# A nanobody against bacterial ribosome-binding factor A

This site on ribosome-binding factor A mixes positively charged arginines with hydrophobic side chains and exposed backbone. A binder has to cover the hydrophobic surface while finding partners for the polar groups it buries.

Target sequence: MSIRTQRIGKEIQRIISDLLLKGELHDPRFAGMISFTKVDVAPDIRSAKVFYSCLGDEMELAATAEAIESARGFIQSEVAAQLVIRYSPKLSFHRDDSIAYGDKIERMLDKMVLDDD

Starting nanobody: EVQLVESGGGLVQPGGSLRLSCAASGFTFRKSVMAWFRQAPGKEREFVAESIGNIPAFYGASVVGRFTMSRDDSKNTVYLQMNSLRAEDTAVYYCAANVEGLEDDSYDYWGQGTLVTVSS

Modelled complex:
């Protein structure tokens, strides 16, 4: 993994995360908390794997995955428009199922206040 | 046909500032990878800064916070603004470009260099 591909990946991640933060991903299936956690750019810079994490049960996770795939064309177009380099990498989307994701969910649930008064 | 011409080198006092330019021709500049390197006498060539199209510039650890790289696509020129100069910044500064591909942190073309001397 070269420094150059890492920097391109970070910029792609920033662009996509910014679309989410500005509400430009309008699909109502973007339920709950989602983040784009990593972008791995291939050595030839022609493709990139976009990893995301999402809070939710299996139904919510499936809905988010469908929303991302439905938004693929828009996300690809925005990255191509904002990333001024020789190639616009073709994006694929992958869920990040790491242990860190599980720990993140547990910490958020622990912060929820449940009052059984 | 590809040419990279550095300019702006000279003698400057410690703590001073200097702006280097690298005029590029013979290739499509806007989407190119442009970089600055330097080589002090008796030392290996050292990475200074790199610009990939519109991606924020990346800096070597010895210069981050003091040097700023920029590009002007209308003039096919990259700049290196060097502030808070130190004696250790004395070197020949080279402009480099990658115009064929993006892989492997490589550079296809190099300029002839411009000398910067920081004299105490």

All structures here are model-generated, and the effects on binding are predicted from them rather than measured. Numbering is sequential along each chain, not by an antibody scheme.

The target presents a helix bearing Arg4, Arg7, Ile8 and Glu11, a loop around Ile45, and a second loop from Leu83 to Tyr87. Initially, the binder's CDR1 lies on the second loop, while CDR2 and CDR3 bridge that loop and the helix. Each round mutates the parent sequence, the best design so far, which changes only when a variant is carried forward.

## The loop around target Ile85

In round 1, adding K31R to the binder should make binding about the same. Binder Arg31 keeps the lysine's contacts with target Val84, Ile85 and Arg86 and adds a hydrogen bond to the Ile85 backbone. Binder Asp105 and Ser106 lose hydrogen bonds to the target helix, which may cancel the gain.

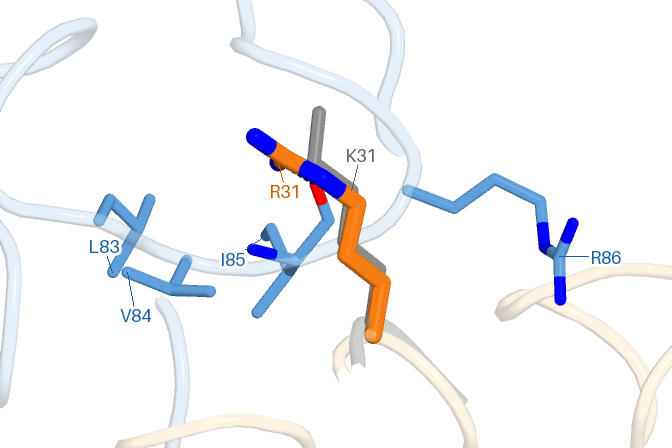
K31R beside target Val84, Ile85 and Arg86, with the old side chain gray, the new one orange and target residues blue. Each close-up shows one of several predicted models, with close polar atoms joined by dashes; a bond that most other predictions lack is treated as absent in the text.

In round 2, the L102Y variant's affinity is estimated to be higher than that of the parent sequence, and the mutation is carried forward. Like the leucine, this CDR3 tyrosine touches target Ile45, Ile85 and Arg86. It leaves target Tyr87, reaches Arg4 and Ile8, and hydrogen-bonds to the Arg86 backbone. A broad ring with a polar tip plausibly suits this mixed surface.

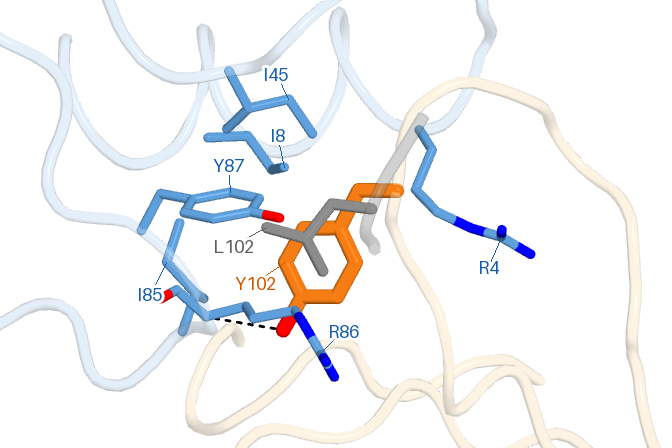
L102Y among target Arg4, Ile8, Ile45, Ile85, Arg86 and Tyr87.

In round 3, with R30Y, G53I and Y102F introduced, predicted affinity falls sharply. The variant cannot be placed reliably on the target. It loses the hydroxyl at binder position 102, replaces an arginine lying against target Val84, and adds bulk at a glycine beside Val84 and Ile85. Any of these could be responsible.

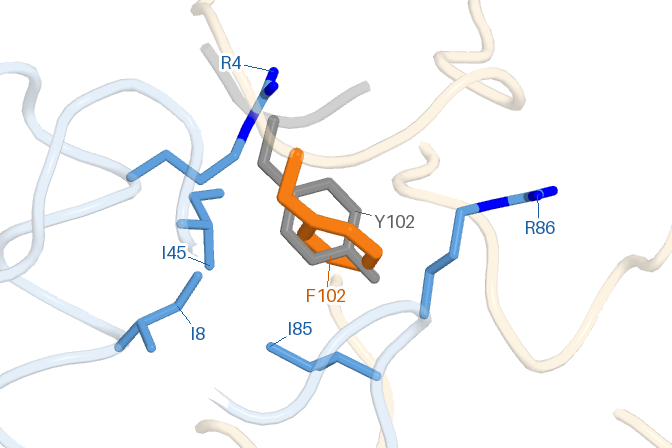
Y102F with target Arg4, Ile8, Ile45, Ile85 and Arg86.

## CDR2 and the neighboring loops

Carrying F58L in round 4, the binder is predicted to bind like the parent sequence. Leucine rests against target Arg7 as phenylalanine does, so an aromatic ring seems unnecessary here.

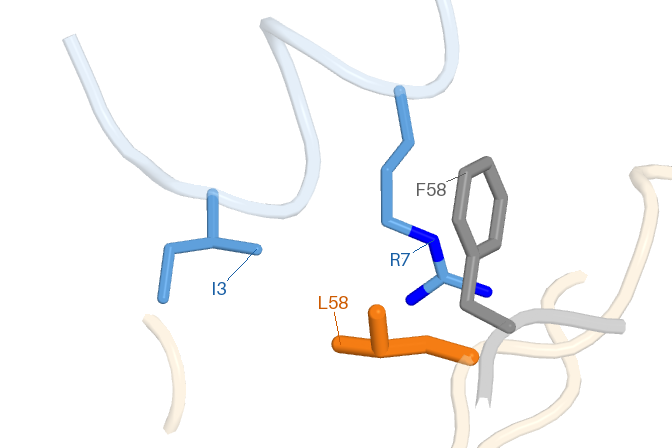
F58L near target Ile3 and Arg7.

In round 5, adding R30P, N54P and E100V should make binding much weaker. No dependable bound arrangement emerges. In the parent sequence, binder Arg30 touches target Val84, Asn54 hydrogen-bonds to the backbone of target Gln82 and Val84, and Glu100 bonds through its backbone to target Arg86. Proline lacks both asparagine's amide and a backbone NH, making N54P a suspect, though its effect is not isolated.

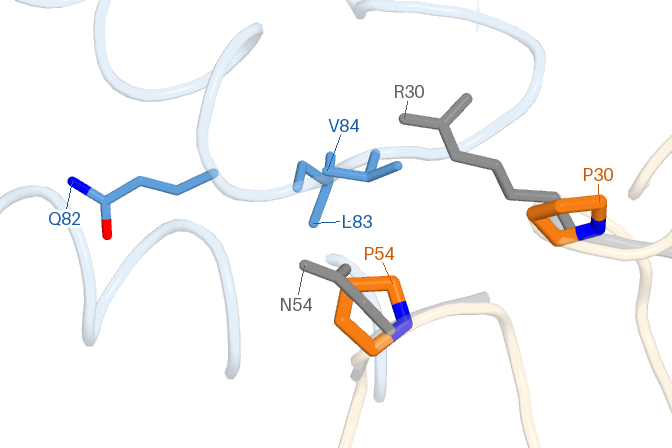
N54P and R30P with target Gln82, Leu83 and Val84.

In round 6, the affinity of the N54L, V99W and D105W variant is estimated to be far below that of the parent sequence. Binder Trp99 gains contact with target Arg86. However, binder Leu54 cannot make asparagine's side-chain hydrogen bonds, and Trp105 loses aspartate's bonds to the backbone of target Ile3 and Arg4. These polar losses may outweigh the added surface.

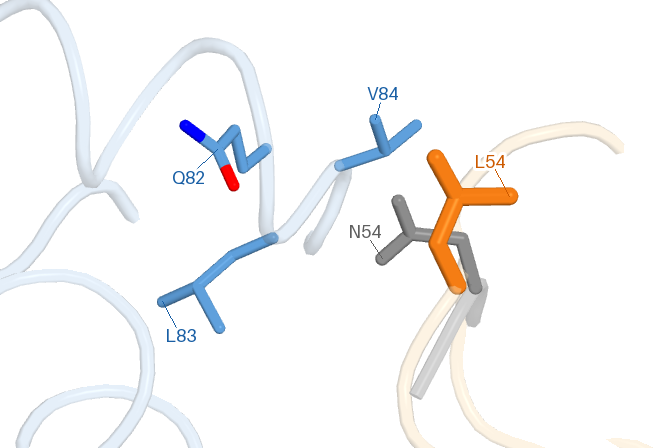
N54L beside target Gln82, Leu83 and Val84.

In round 7, with I55F introduced, predicted affinity drops steeply. Binder Ile55 sits among target Ile8, Glu11, Leu83 and Ile85, whereas the phenylalanine variant has no reliable placement. This largely hydrophobic pocket probably cannot accommodate the larger, rigid ring.

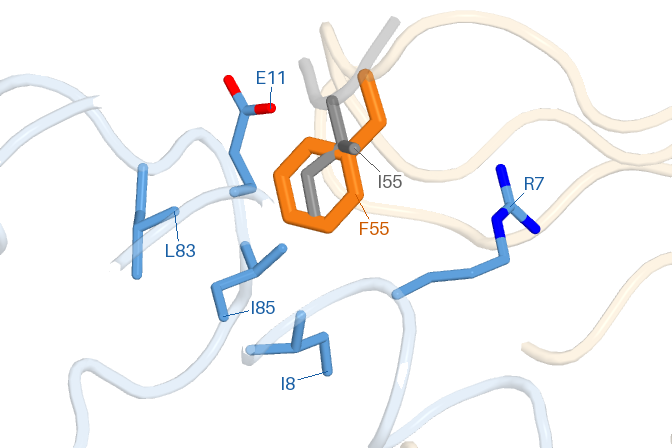
I55F among target Arg7, Ile8, Glu11, Leu83 and Ile85.

## Around the target's arginines

Carrying V99W alone in round 8, the binder is predicted to bind better and becomes the parent sequence. Valine only grazes target Arg86, while this CDR3 tryptophan lies against it and forms a hydrogen bond through its backbone. Binder Asn98 also gains a hydrogen bond to target Arg4. An indole is a favorable partner for arginine, which may explain the gain and points to the other mutations as the problem in round 6.

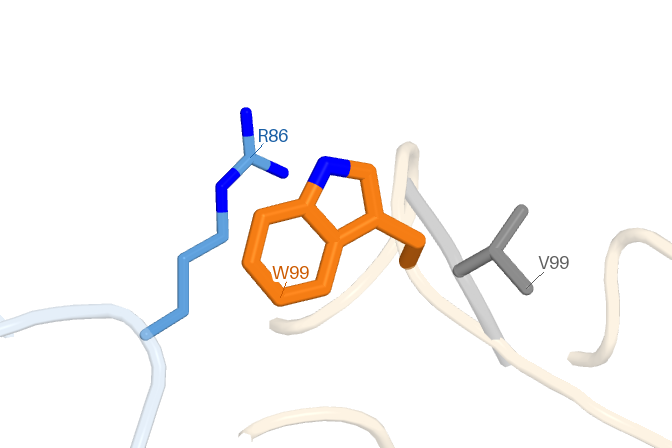
V99W beside target Arg86.

In round 9, adding K31R, F58L and D105S should make binding tighter, and all three are carried forward. Binder Arg31 again bonds to the target Ile85 backbone, and Leu58 keeps contact with target Arg7. Binder Ser105 gives up aspartate's hydrogen bonds and only skims the target. K31R and F58L were each neutral on earlier backgrounds, but D105S is not tested alone, so the credit belongs to the combination.

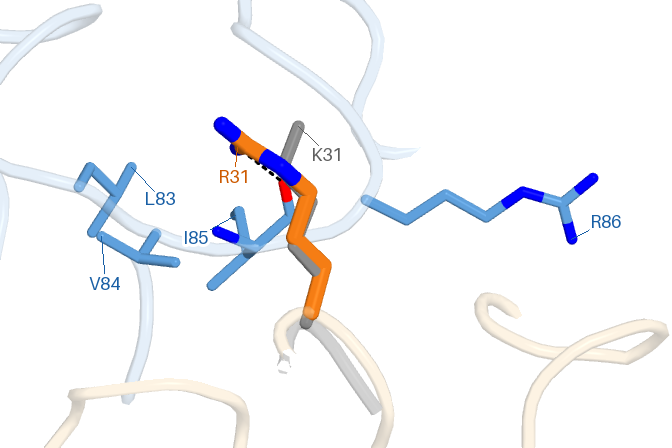
K31R with target Leu83, Val84, Ile85 and Arg86.

In round 10, the A57P variant's affinity is estimated to be close to that of the parent sequence, which is retained. Alanine and proline at this CDR2 position both only brush target Arg7, leaving the contacts unchanged.

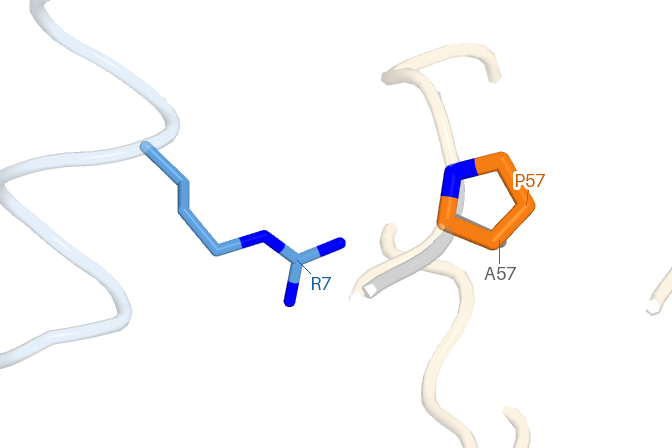
A57P near target Arg7.

In round 11, with E50D, A57S and Y102W introduced, predicted affinity falls sharply. Binder Glu50 forms salt bridges with target Arg4 and Arg7, but the shorter aspartate reaches only Arg7. Binder Trp102 loses contact with target Ile85 and the hydrogen bonds to Arg4 and Arg86, while binder Ser57 stays peripheral. Either set of losses could account for the decline.

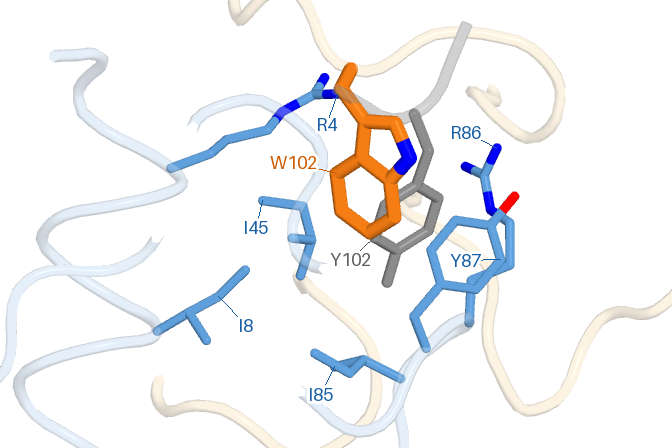
Y102W among target Arg4, Ile45, Ile85, Arg86 and Tyr87.

Carrying S105R in round 12, the binder is predicted to bind far worse than the parent sequence. The new CDR3 arginine, like serine, hardly contacts target Arg4, and binder Asn98 loses its hydrogen bond to that residue. Repulsion between the arginines may disturb the loop.

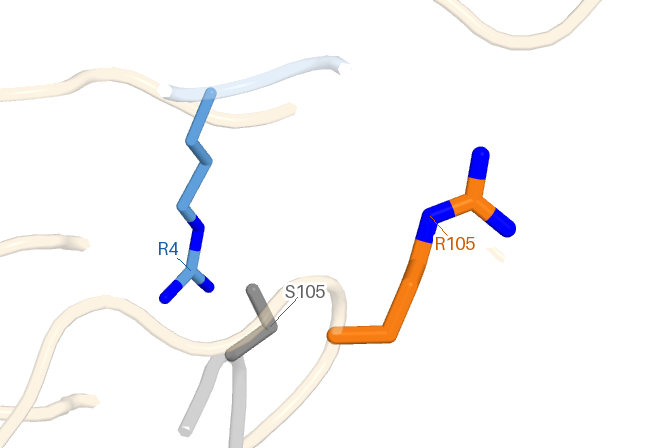
S105R near target Arg4, with the old binder laid onto the new pose.

## CDR1 and the backbone of target Ile85

In round 13, adding R31W, N98Y and E103S should make binding much weaker. Binder Trp31 still covers target Val84 to Arg86 but loses the bond to the Ile85 backbone. Binder Tyr98 loses the hydrogen bond to target Arg4, and Ser103 gives up glutamate's contacts with target Asp44, Ile45 and Tyr87. Each mutation removes a polar interaction, so none can be singled out.

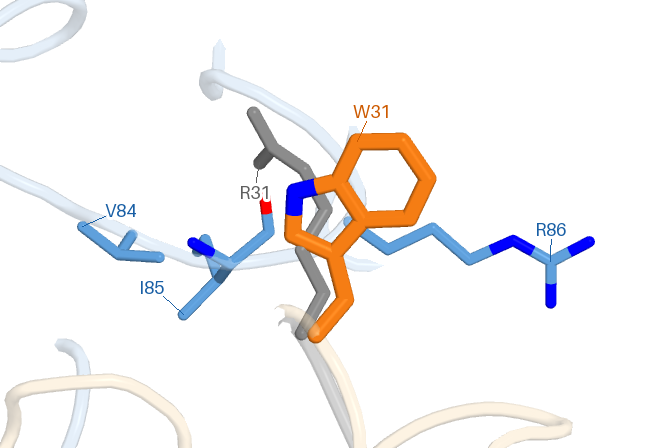
R31W beside target Val84, Ile85 and Arg86, with the old binder laid onto the new pose.

In round 14, the R31V variant's affinity is estimated to be lower than that of the parent sequence. Valine touches the same target residues, but its side chain cannot bond to the Ile85 backbone, and CDR3 loses hydrogen bonds from Asn98 and Tyr102 to target Arg4. Since lysine matched arginine in round 1, a long, basic side chain may matter more than that particular bond to Ile85.

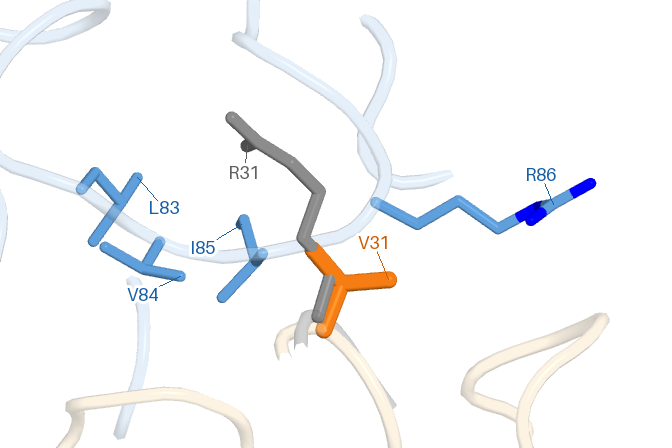
R31V with target Leu83, Val84, Ile85 and Arg86.

In round 15, with R31T, E50D and I55M introduced, predicted affinity drops steeply. Binder Thr31 lacks the bond to target Ile85, and Asp50 again misses target Arg4. Binder Met55 trades contact with target Ile85 for Arg7. Weaker attachment to both the loop and the helix is a likely reason.

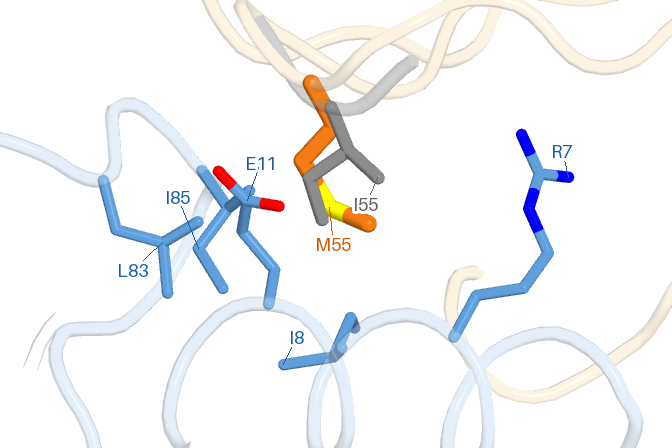
I55M among target Arg7, Ile8, Glu11, Leu83 and Ile85.

## The surroundings of target Arg4

Carrying S106Y in round 16, the binder is predicted to bind worse than the parent sequence. Both side chains are marginal to target Arg4, so direct contacts do not explain the result. Binder Tyr102 loses contact with target Tyr87, and Glu103 with target Ile45, suggesting a shift in CDR3.

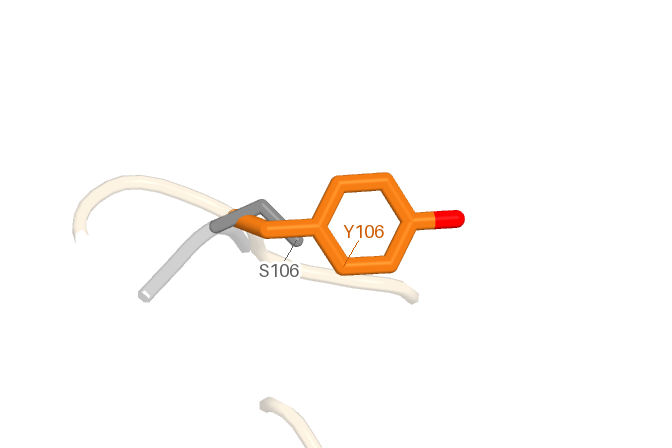
S106Y, with no target residue close enough to be drawn.

In round 17, adding Y107R should make binding much weaker. Binder Tyr107 only skirts target Arg4, and the arginine makes no lasting target contact. Binder Trp99 no longer lies against target Arg86, and Asn98 loses its bond to target Arg4. The tyrosine may support the shape of CDR3, or the added charge may be unfavorable.

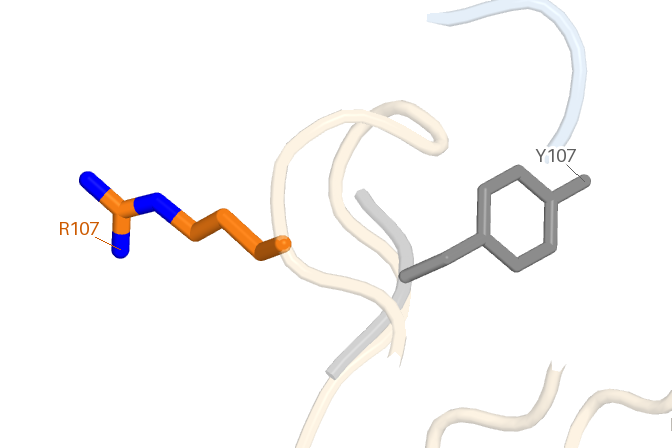
Y107R, with the old binder laid onto the new pose and no target residue close enough to be drawn.

In round 18, the affinity of the E50Y, G53F and N98E variant is estimated to be far below that of the parent sequence. Its position on the target is unresolved. The mutations remove the binder's carboxylate serving target Arg4 and Arg7, put a ring at the glycine near target Val84, and replace the amide bonded to Arg4. Their separate effects are unknown.

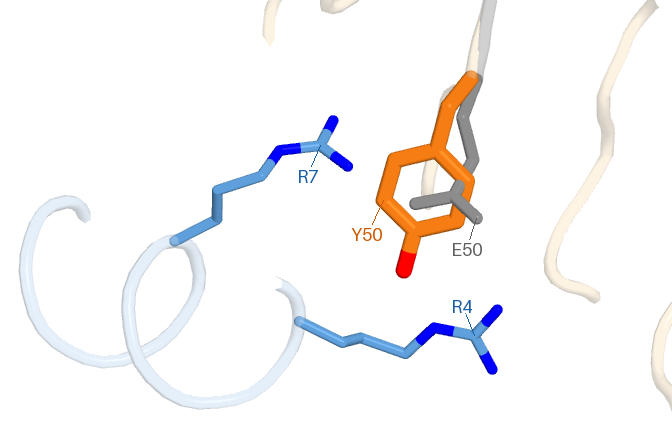
E50Y with target Arg4 and Arg7, with the variant laid onto the earlier design's pose.

In round 19, with L58F, W99V and Y102L restoring the starting residues, predicted affinity falls sharply. Binder Phe58 adds contact with target Ile3, but Val99 no longer covers target Arg86, and Leu102 cannot bond to its backbone. Rounds 2, 4 and 8 suggest that the CDR3 reversions carry the loss.

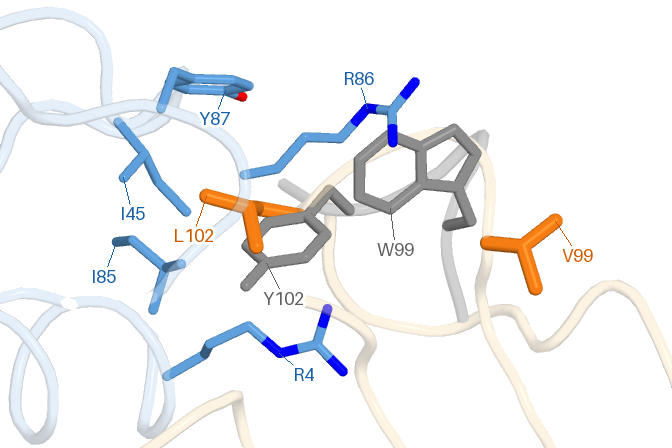
Y102L and W99V with target Arg4, Ile45, Ile85, Arg86 and Tyr87.

## What the target asks of a binder

The best design is the round 9 variant, carrying K31R, F58L, V99W, L102Y and D105S. It is predicted to bind far better than the starting nanobody, with a confidently modelled interface.

Final sequence: EVQLVESGGGLVQPGGSLRLSCAASGFTFRRSVMAWFRQAPGKEREFVAESIGNIPALYGASVVGRFTMSRDDSKNTVYLQMNSLRAEDTAVYYCAANWEGYEDSSYDYWGQGTLVTVSS

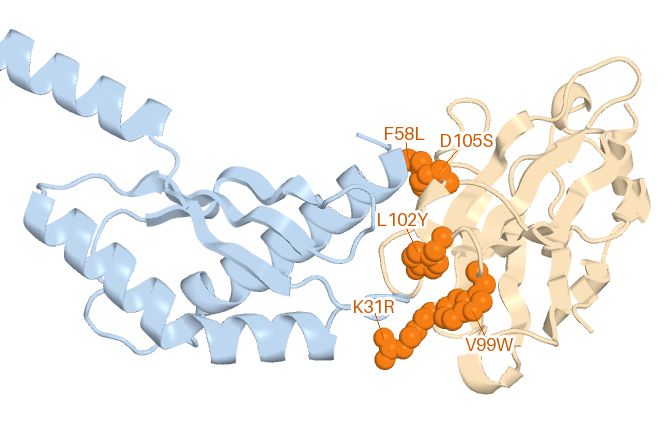
The final complex, with the target pale blue, the binder pale orange and side chains that differ from the start as orange spheres.

The predictions favor aromatic residues around target Arg86: tryptophan at binder position 99, and tyrosine at 102, where it also bonds to the target backbone. They favor isoleucine at binder position 55 for the pocket between target Ile8 and Ile85, and a long, basic side chain at 31 along the target loop. Binder Glu50, Asn54, Asn98 and Glu103 supply salt bridges and hydrogen bonds that appear worth keeping, although they were only mutated in combinations. Position 57 tolerates alanine or proline, and 58 leucine or phenylalanine.

The predictions disfavor phenylalanine at binder position 55, valine at 31, tyrosine at 106, and arginine at 105 or 107, near target Arg4. Bulk at binder Gly53 is also suspect, though never tested alone.